# Substitutions in an antibody Fv modelled against a bacterial cupin

The target is a bacterial cupin domain-containing protein, of which the sequence shown may be a single domain. The binder is an antibody Fv, with heavy (HC) and light (LC) chains each numbered sequentially.

Target sequence: MQDSFIKLTDFDKSAIYLTDYSGFSEWERHPAGDELVHVIEGETTLVLLNDGIESKNKLLSGEFLVVPQGVWHRFESPKGLKVLTITPPPTEHSIIKPG

Starting design: VH: QVQLVQSGAEVKKPGSSVKVSCKASGGLLSRQAIGWVRQAPGQGLEWVGSVLLSSGTANYARKFQGRVTITADKSSNIAYMELTSLRFEDTAVYYCARVLRLFRPGSSSSIPLGMDVWGQGTTVTVSS VL: QSALTQPPSASGSPGQSVTISCTGTYNDVEGIDFVSWYQQHAGKVPKLMIFEDSRRPSGVPDRFSGSKSGNTASLTVSGLQAEDEADYYCSSVASNRKTLVFGGGTKLTVL

The two are predicted to dock like this:
Amino acid sequence: MQDSFIKLTDFDKSAIYLTDYSGFSEWERHPAGDELVHVIEGETTLVLLNDGIESKNKLLSGEFLVVPQGVWHRFESPKGLKVLTITPPPTEHSIIKPG
Amino acid sequence: QVQLVQSGAEVKKPGSSVKVSCKASGGLLSRQAIGWVRQAPGQGLEWVGSVLLSSGTANYARKFQGRVTITADKSSNIAYMELTSLRFEDTAVYYCARVLRLFRPGSSSSIPLGMDVWGQGTTVTVSS
Amino acid sequence: QSALTQPPSASGSPGQSVTISCTGTYNDVEGIDFVSWYQQHAGKVPKLMIFEDSRRPSGVPDRFSGSKSGNTASLTVSGLQAEDEADYYCSSVASNRKTLVFGGGTKLTVL
Repeated sequence: MQDSFIKLTDFDKSAIYLTDYSGFSEWERHPAGDELVHVIEGETTLVLLNDGIESKNKLLSGEFLVVPQGVWHRFESPKGLKVLTITPPPTEHSIIKPG
Repeated sequence: QVQLVQSGAEVKKPGSSVKVSCKASGGLLSRQAIGWVRQAPGQGLEWVGSVLLSSGTANYARKFQGRVTITADKSSNIAYMELTSLRFEDTAVYYCARVLRLFRPGSSSSIPLGMDVWGQGTTVTVSS
Repeated sequence: QSALTQPPSASGSPGQSVTISCTGTYNDVEGIDFVSWYQQHAGKVPKLMIFEDSRRPSGVPDRFSGSKSGNTASLTVSGLQAEDEADYYCSSVASNRKTLVFGGGTKLTVL
């Protein structure tokens, strides 16, 4: 799928992004602060990794979750997802589950 | 529930071309990737290539580059695989399948993780 | 000829466990990656059993398990049942990270 990844604006020490895609994201974390994840359309299972243990959080349209600072997470969205995030830079990525 | 329905069987002569269709229905299919896999009689599975339904961006196995074109019509959610300069060894069942993708937001590329929904297959026979 | 080597056959009795190997023939440092496994009964379309090395799609029984160590992936079928008799194919991402390659397949027989 061709992803849509758009920075809408700066917001304090973060930026607001709108992202539209389907599939599975790489693992990510934001060492500088918390991230707001707000589902606009579709759904995701947002997987948070705490001490190697996965916590799966299903989010439907209109729902949101805060990803705590430094927590590795992954979007599992095979059905499609349009998501608004408020994300503090930088973002660290890992193809392989961190551990 | 995603479903993939393919066009019917084809009998072709060597040197000609074949174009197989794969119609996707159910779910949010405009954001999906469709892969093509073939299986010659008595043989294993072989990757041909894939296409993103939203953009028409395609990738091909090296063996087929220059002979295959994989396209998508996003308005109808139909993917196509066209194979040219047909040879007897191109006789096979051609499957389409939904490709599960691993990606990084903002990146133009993704990694195929596997194929979870399969079409029924289209038999292509190349004979003189 | 495939870039992934599987034994051409495997067998077991009902209730036993059988492991099918899948070994990369590449000389690169990464080897096999993002392994998936497919079950195909005679005359039927393939079914995804494992992806991302060890993940099961919804509806696949937990007696099917996948693992990877070095350049070898394994599919283990525990509690073997008659309906497990099928061809099994592994797949890995090619070195370009955009296309797939398949193993030659393993015919699993339940004795």

The site comprises the target segment from Tyr21 to Glu26 and nearby residues including Phe5, Arg74, Glu76, His93 and Ile95. HC CDR-H3 lies along this segment, flanked by CDR-H1 and the LC. All structures and binding outcomes are computational estimates, and none has been measured. Each mutant is built from and compared with the current lead, initially the starting design.

## HC leucine 113 to glycine

After HC leucine 113 is changed to glycine, the predicted affinity is much lower. Leu113, in CDR-H3, rests against target Phe24, and the mutant cannot be placed reliably. Glycine probably removes hydrophobic cover from that ring and may also loosen the loop.

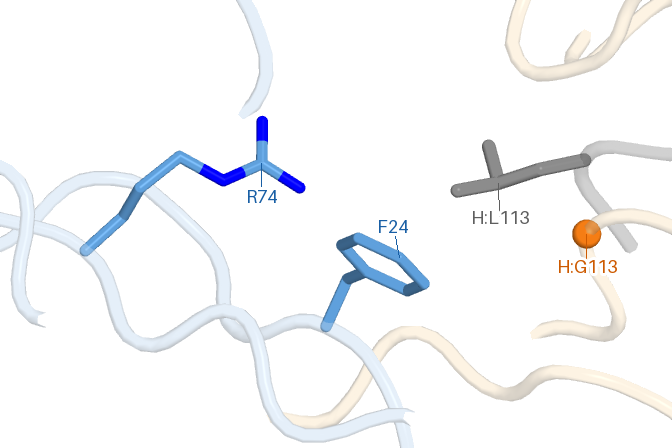
HC leucine 113 to glycine near target Phe24 and Arg74, with the old side chain gray, the new orange and the target blue. The close-ups each come from a single predicted structure, whose polar contacts are dashed; the text goes by what most predictions agree on, which may be fewer bonds.

## HC arginine 101 to tyrosine and phenylalanine 103 to isoleucine

Where HC arginine 101 becomes tyrosine and phenylalanine 103 becomes isoleucine, modelled affinity falls. Both CDR-H3 positions keep their main-chain hydrogen bonds, but Tyr101 lacks the arginine's bond to the target Ser22 backbone, and Ile103 loses target Ser25. HC Arg104 also loses its salt bridge to target Glu26 and its contact with His93. Neither substitution can be blamed individually.

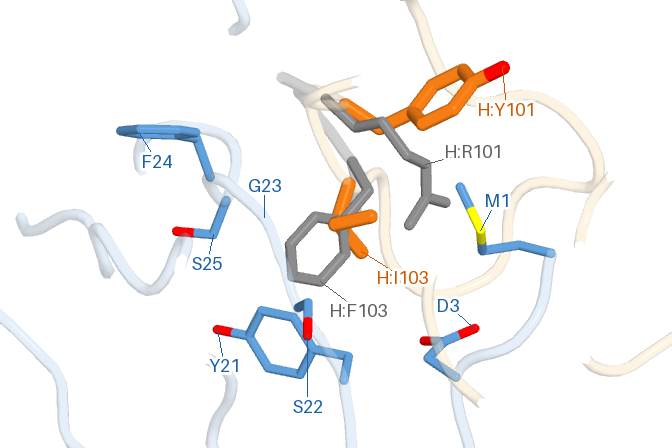
HC arginine 101 to tyrosine and phenylalanine 103 to isoleucine, beside target Tyr21 to Ser25.

## HC leucine 52 to threonine

With HC leucine 52 changed to threonine, predicted binding is about the same as for the current lead. Neither residue at this CDR-H2 position touches the target consistently. A salt bridge appears between HC Arg101 and target Asp3 without evident benefit, and the starting design is retained.

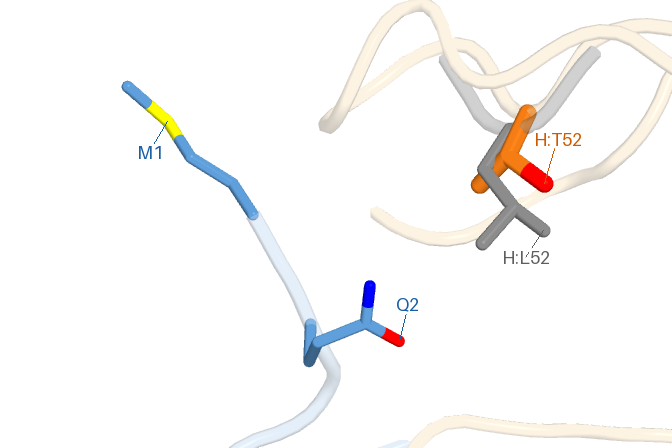
HC leucine 52 to threonine, with target Met1 and Gln2.

## HC arginine 104 to isoleucine

Carrying HC arginine 104 to isoleucine, the Fv is predicted to be a weaker binder. In CDR-H3, Arg104 pairs with target Glu26 and lies against His93. Isoleucine still touches Glu26 but cannot complement its charge, and HC Phe103 loses its main-chain bond to that residue. The lost charge pairing may therefore unsettle the neighbouring backbone too.

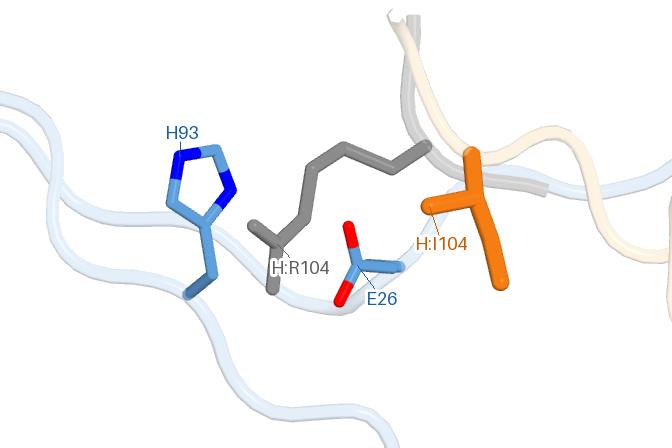
HC arginine 104 to isoleucine, with target Glu26 and His93.

## HC leucine 102 to glutamine

After HC leucine 102 is changed to glutamine, the computed affinity is higher. Glutamine preserves this CDR-H3 position's contacts with target Phe24, Ser25 and Glu26, while hydrogen bonding to Arg74 and the Ile95 backbone. HC Ile111 also gains contact with target Ile95. The amide appears to satisfy polar groups that leucine cannot, and this mutant becomes the current lead.

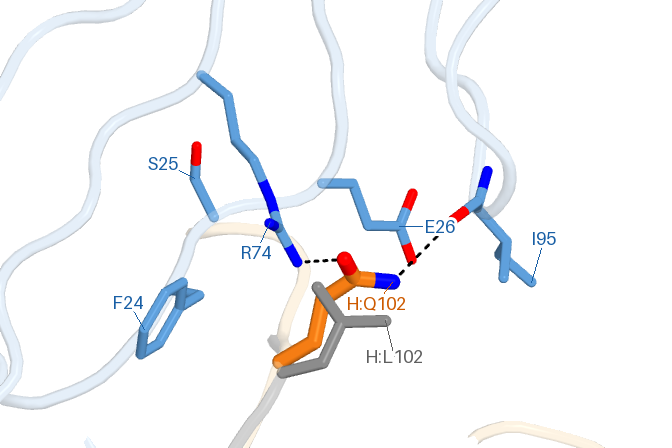
HC leucine 102 to glutamine, among target Phe24, Ser25, Glu26, Arg74 and Ile95.

## HC arginine 31 to threonine and LC phenylalanine 51 to leucine

Where HC arginine 31 becomes threonine and LC phenylalanine 51 becomes leucine, predicted affinity drops sharply. In the current lead, Arg31 of CDR-H1 touches target Ser4 and Tyr21, while the framework residue Phe51 meets target Phe24. Both side chains shrink, and no dependable complex emerges to show which change matters.

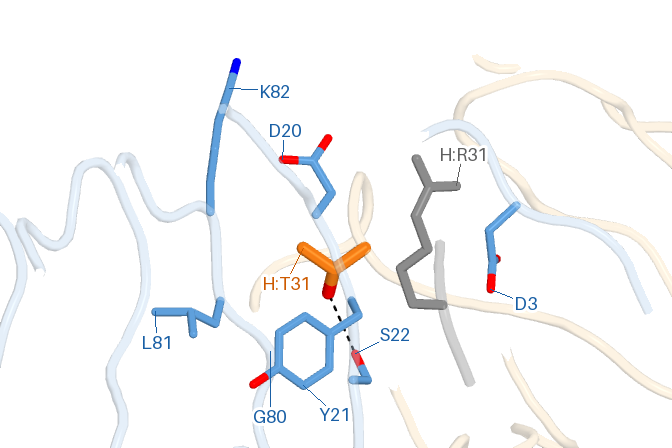
HC arginine 31 to threonine, near target Asp20, Tyr21 and Ser22.

## HC arginine 104 to serine

With HC arginine 104 changed to serine, modelled binding is far weaker than for the current lead. Serine hydrogen bonds to target Glu26 but gives up the salt bridge and the packing against Glu26 and His93. A short hydroxyl seems a poor replacement for arginine's reach and charge.

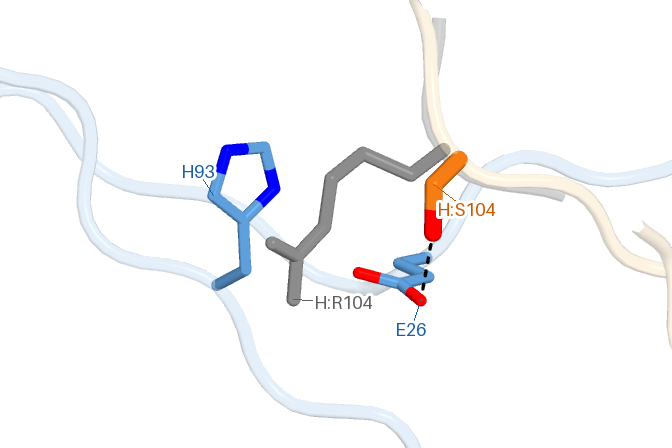
HC arginine 104 to serine, with target Glu26 and His93.

## HC arginine 104 to tyrosine and LC arginine 55 to aspartate

Carrying HC arginine 104 to tyrosine and LC arginine 55 to aspartate, the Fv is expected to bind much more weakly. Its placement becomes uncertain. LC Arg55, in CDR-L2, sits near the like charges of target Lys56 and Arg74 but pairs with Glu76. Aspartate could relieve that repulsion, yet the mutant forfeits the arginines serving both Glu76 and Glu26, and their effects cannot be separated.

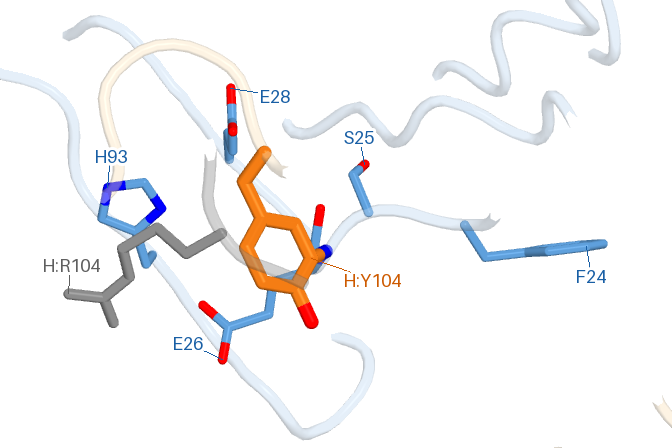
HC arginine 104 to tyrosine, near target Glu26, Glu28 and His93.

## HC glutamine 102 to histidine

After HC glutamine 102 is changed to histidine, the predicted affinity is much lower. Histidine keeps only the contact with target Glu26, losing Phe24, Ser25 and the hydrogen bonds to Arg74 and Ile95. Elsewhere, HC Pro105 shifts from target Phe5 to Ser25. A rigid ring probably fits poorly in a space that accepts leucine or glutamine.

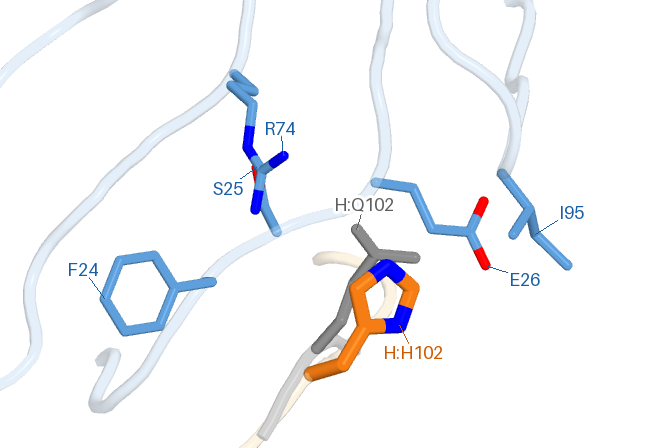
HC glutamine 102 to histidine, among target Phe24, Ser25, Glu26, Arg74 and Ile95.

## HC arginine 31 to threonine and LC serine 95 to aspartate

Where HC arginine 31 becomes threonine and LC serine 95 becomes aspartate, computed affinity climbs. Thr31 gives up target Ser4, lies against Asp20, Tyr21 and Ser22, and hydrogen bonds to the side chain and backbone of Ser22. LC position 95, in CDR-L3, makes no lasting target contact before or after. The contacts point to threonine, although neither substitution is isolated, and both enter the current lead. Threonine's acceptance here also casts suspicion on LC Leu51 in the earlier pair.

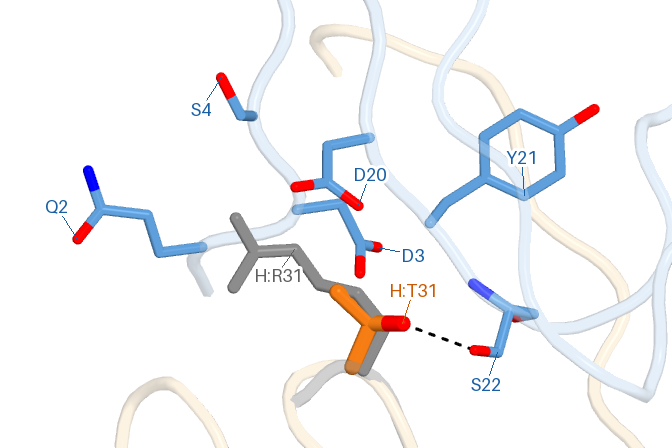
HC arginine 31 to threonine, with target Ser4, Asp20, Tyr21 and Ser22.

## HC leucine 100 to glutamate

With HC leucine 100 changed to glutamate, predicted binding is far weaker than for the current lead. Leu100 is another CDR-H3 residue bordering target Phe24, and the mutant adopts no convincing binding orientation. Burying a carboxylate beside an aromatic ring is likely to be costly.

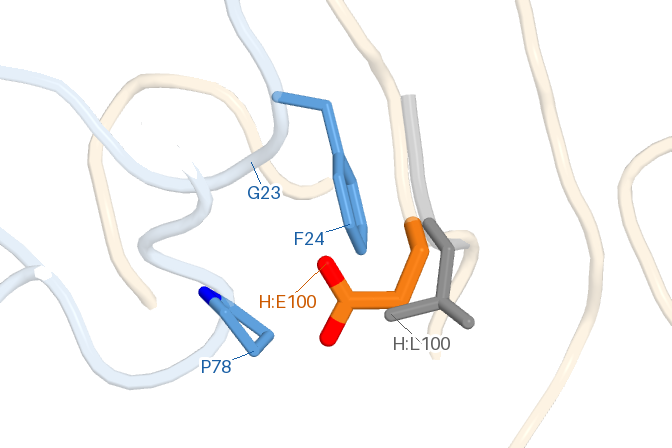
HC leucine 100 to glutamate, overlaid on the earlier design's pose near target Gly23, Phe24 and Pro78.

## HC proline 105 to glycine

Carrying HC proline 105 to glycine, the Fv is modelled as a much weaker binder. The proline ring in CDR-H3 sits against target Phe5, which glycine only grazes. HC Gln102 also loses target Phe24 and Ser25, and new contacts elsewhere do not compensate. Proline plausibly supplies both a nonpolar surface and a restraint on the loop.

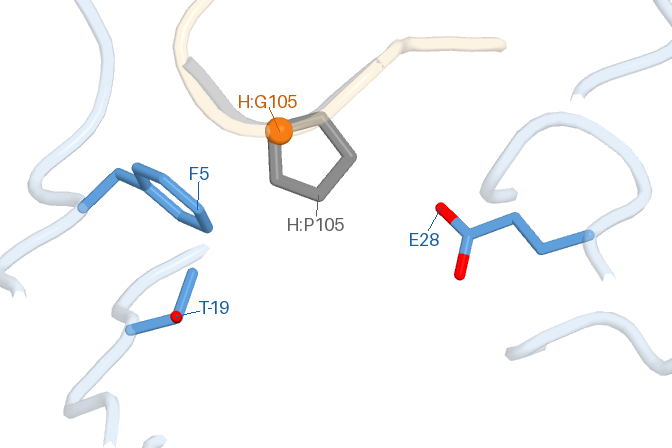
HC proline 105 to glycine, with target Phe5, Thr19 and Glu28.

## HC arginine 101 to aspartate and glutamine 102 to tyrosine

After HC arginine 101 is changed to aspartate and glutamine 102 to tyrosine, the expected affinity is much lower. In the current lead, Arg101 pairs with target Asp3 and bonds to the Ser22 backbone, while Gln102 bonds to Arg74 and Ile95. Charge reversal near Asp3 or another ring at 102 could be responsible, but the modelled complex is too uncertain to tell.

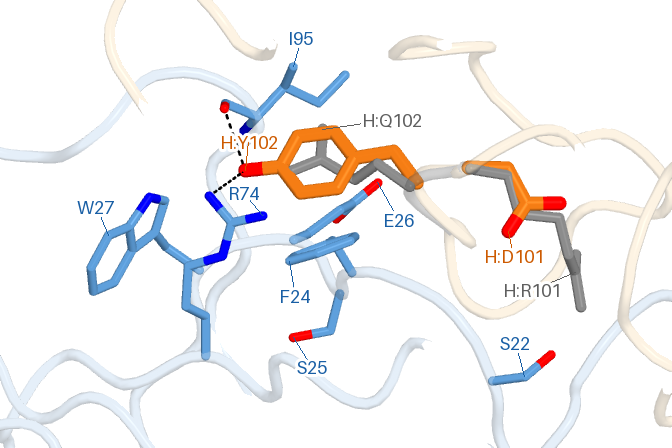
HC arginine 101 to aspartate and glutamine 102 to tyrosine, near target Ser22, Phe24, Arg74 and Ile95.

## HC phenylalanine 103 to tyrosine

Where HC phenylalanine 103 becomes tyrosine, predicted affinity rises. Tyrosine keeps the main-chain bonds to target Phe24 and Glu26 and extends the packing from Tyr21 and Phe24 to Ser22, Gly23 and Ser25. HC Gly106 gains a backbone hydrogen bond to target Tyr21, and HC Gln102 trades packing against target Phe24 for Ile95. The hydroxyl has no identified partner, so the benefit may lie in how the loop settles. This mutant becomes the current lead.

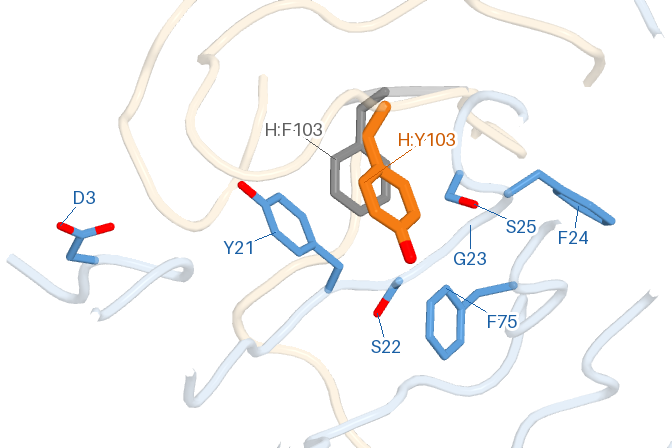
HC phenylalanine 103 to tyrosine, along target Tyr21 to Ser25.

## HC glycine 106 to isoleucine

With HC glycine 106 changed to isoleucine, computed binding is far weaker than for the current lead. Gly106 bonds to target Tyr21 through its backbone, and the mutant yields no trustworthy arrangement. A β-branched side chain may crowd the interface or prevent a CDR-H3 conformation that glycine allows.

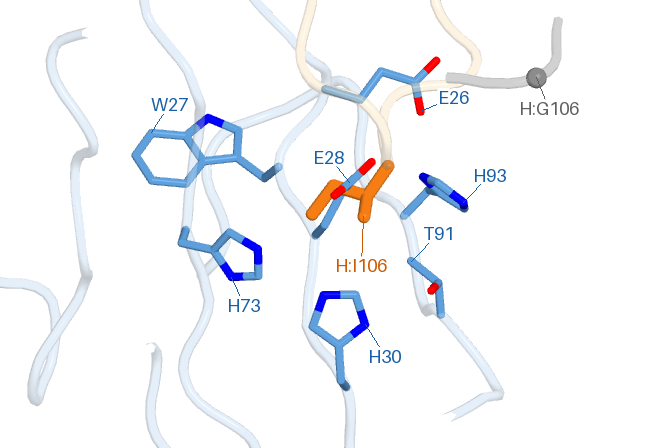
HC glycine 106 to isoleucine, overlaid on the earlier design's pose near target Glu26, Trp27, Glu28 and His93.

## The final design

The best design carries HC Thr31, Gln102 and Tyr103 with LC Asp95. Its interface is modelled with confidence, and it is predicted to bind far more strongly than the starting design.

Final sequence: VH: QVQLVQSGAEVKKPGSSVKVSCKASGGLLSTQAIGWVRQAPGQGLEWVGSVLLSSGTANYARKFQGRVTITADKSSNIAYMELTSLRFEDTAVYYCARVLRQYRPGSSSSIPLGMDVWGQGTTVTVSS VL: QSALTQPPSASGSPGQSVTISCTGTYNDVEGIDFVSWYQQHAGKVPKLMIFEDSRRPSGVPDRFSGSKSGNTASLTVSGLQAEDEADYYCSSVADNRKTLVFGGGTKLTVL

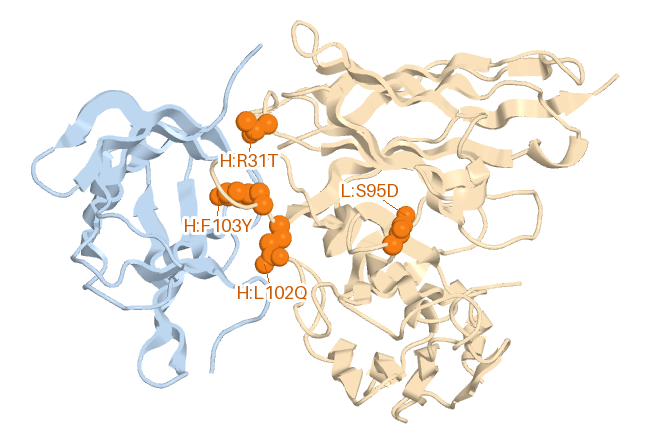
The final complex, with the target pale blue, the binder pale orange and side chains that differ from the start as orange spheres.

## What the predictions favor

The predictions favor a CDR-H3 whose main chain pairs with target Phe24 and Glu26 through HC positions 101 and 103. Target Phe24 appears to need hydrophobic neighbours, supplied by HC Leu100 and Leu113 and, on less direct evidence, LC Phe51. Target Glu26 is best served by HC Arg104, and target Phe5 by HC Pro105.

Along the target's Tyr21 to Glu26 segment, the preferred HC residues are a flexible amide at 102, tyrosine at 103 and glycine at 106. HC Thr31 and Arg101 suit target Ser22, and LC Glu52 and Arg55 complement target Arg74 and Glu76, although none of these is tested alone.

The changes to avoid are removing a side chain or adding charge among the leucines around target Phe24, losing the positive charge at HC 104, placing a ring at HC 102, and replacing the proline or glycine at HC 105 and 106.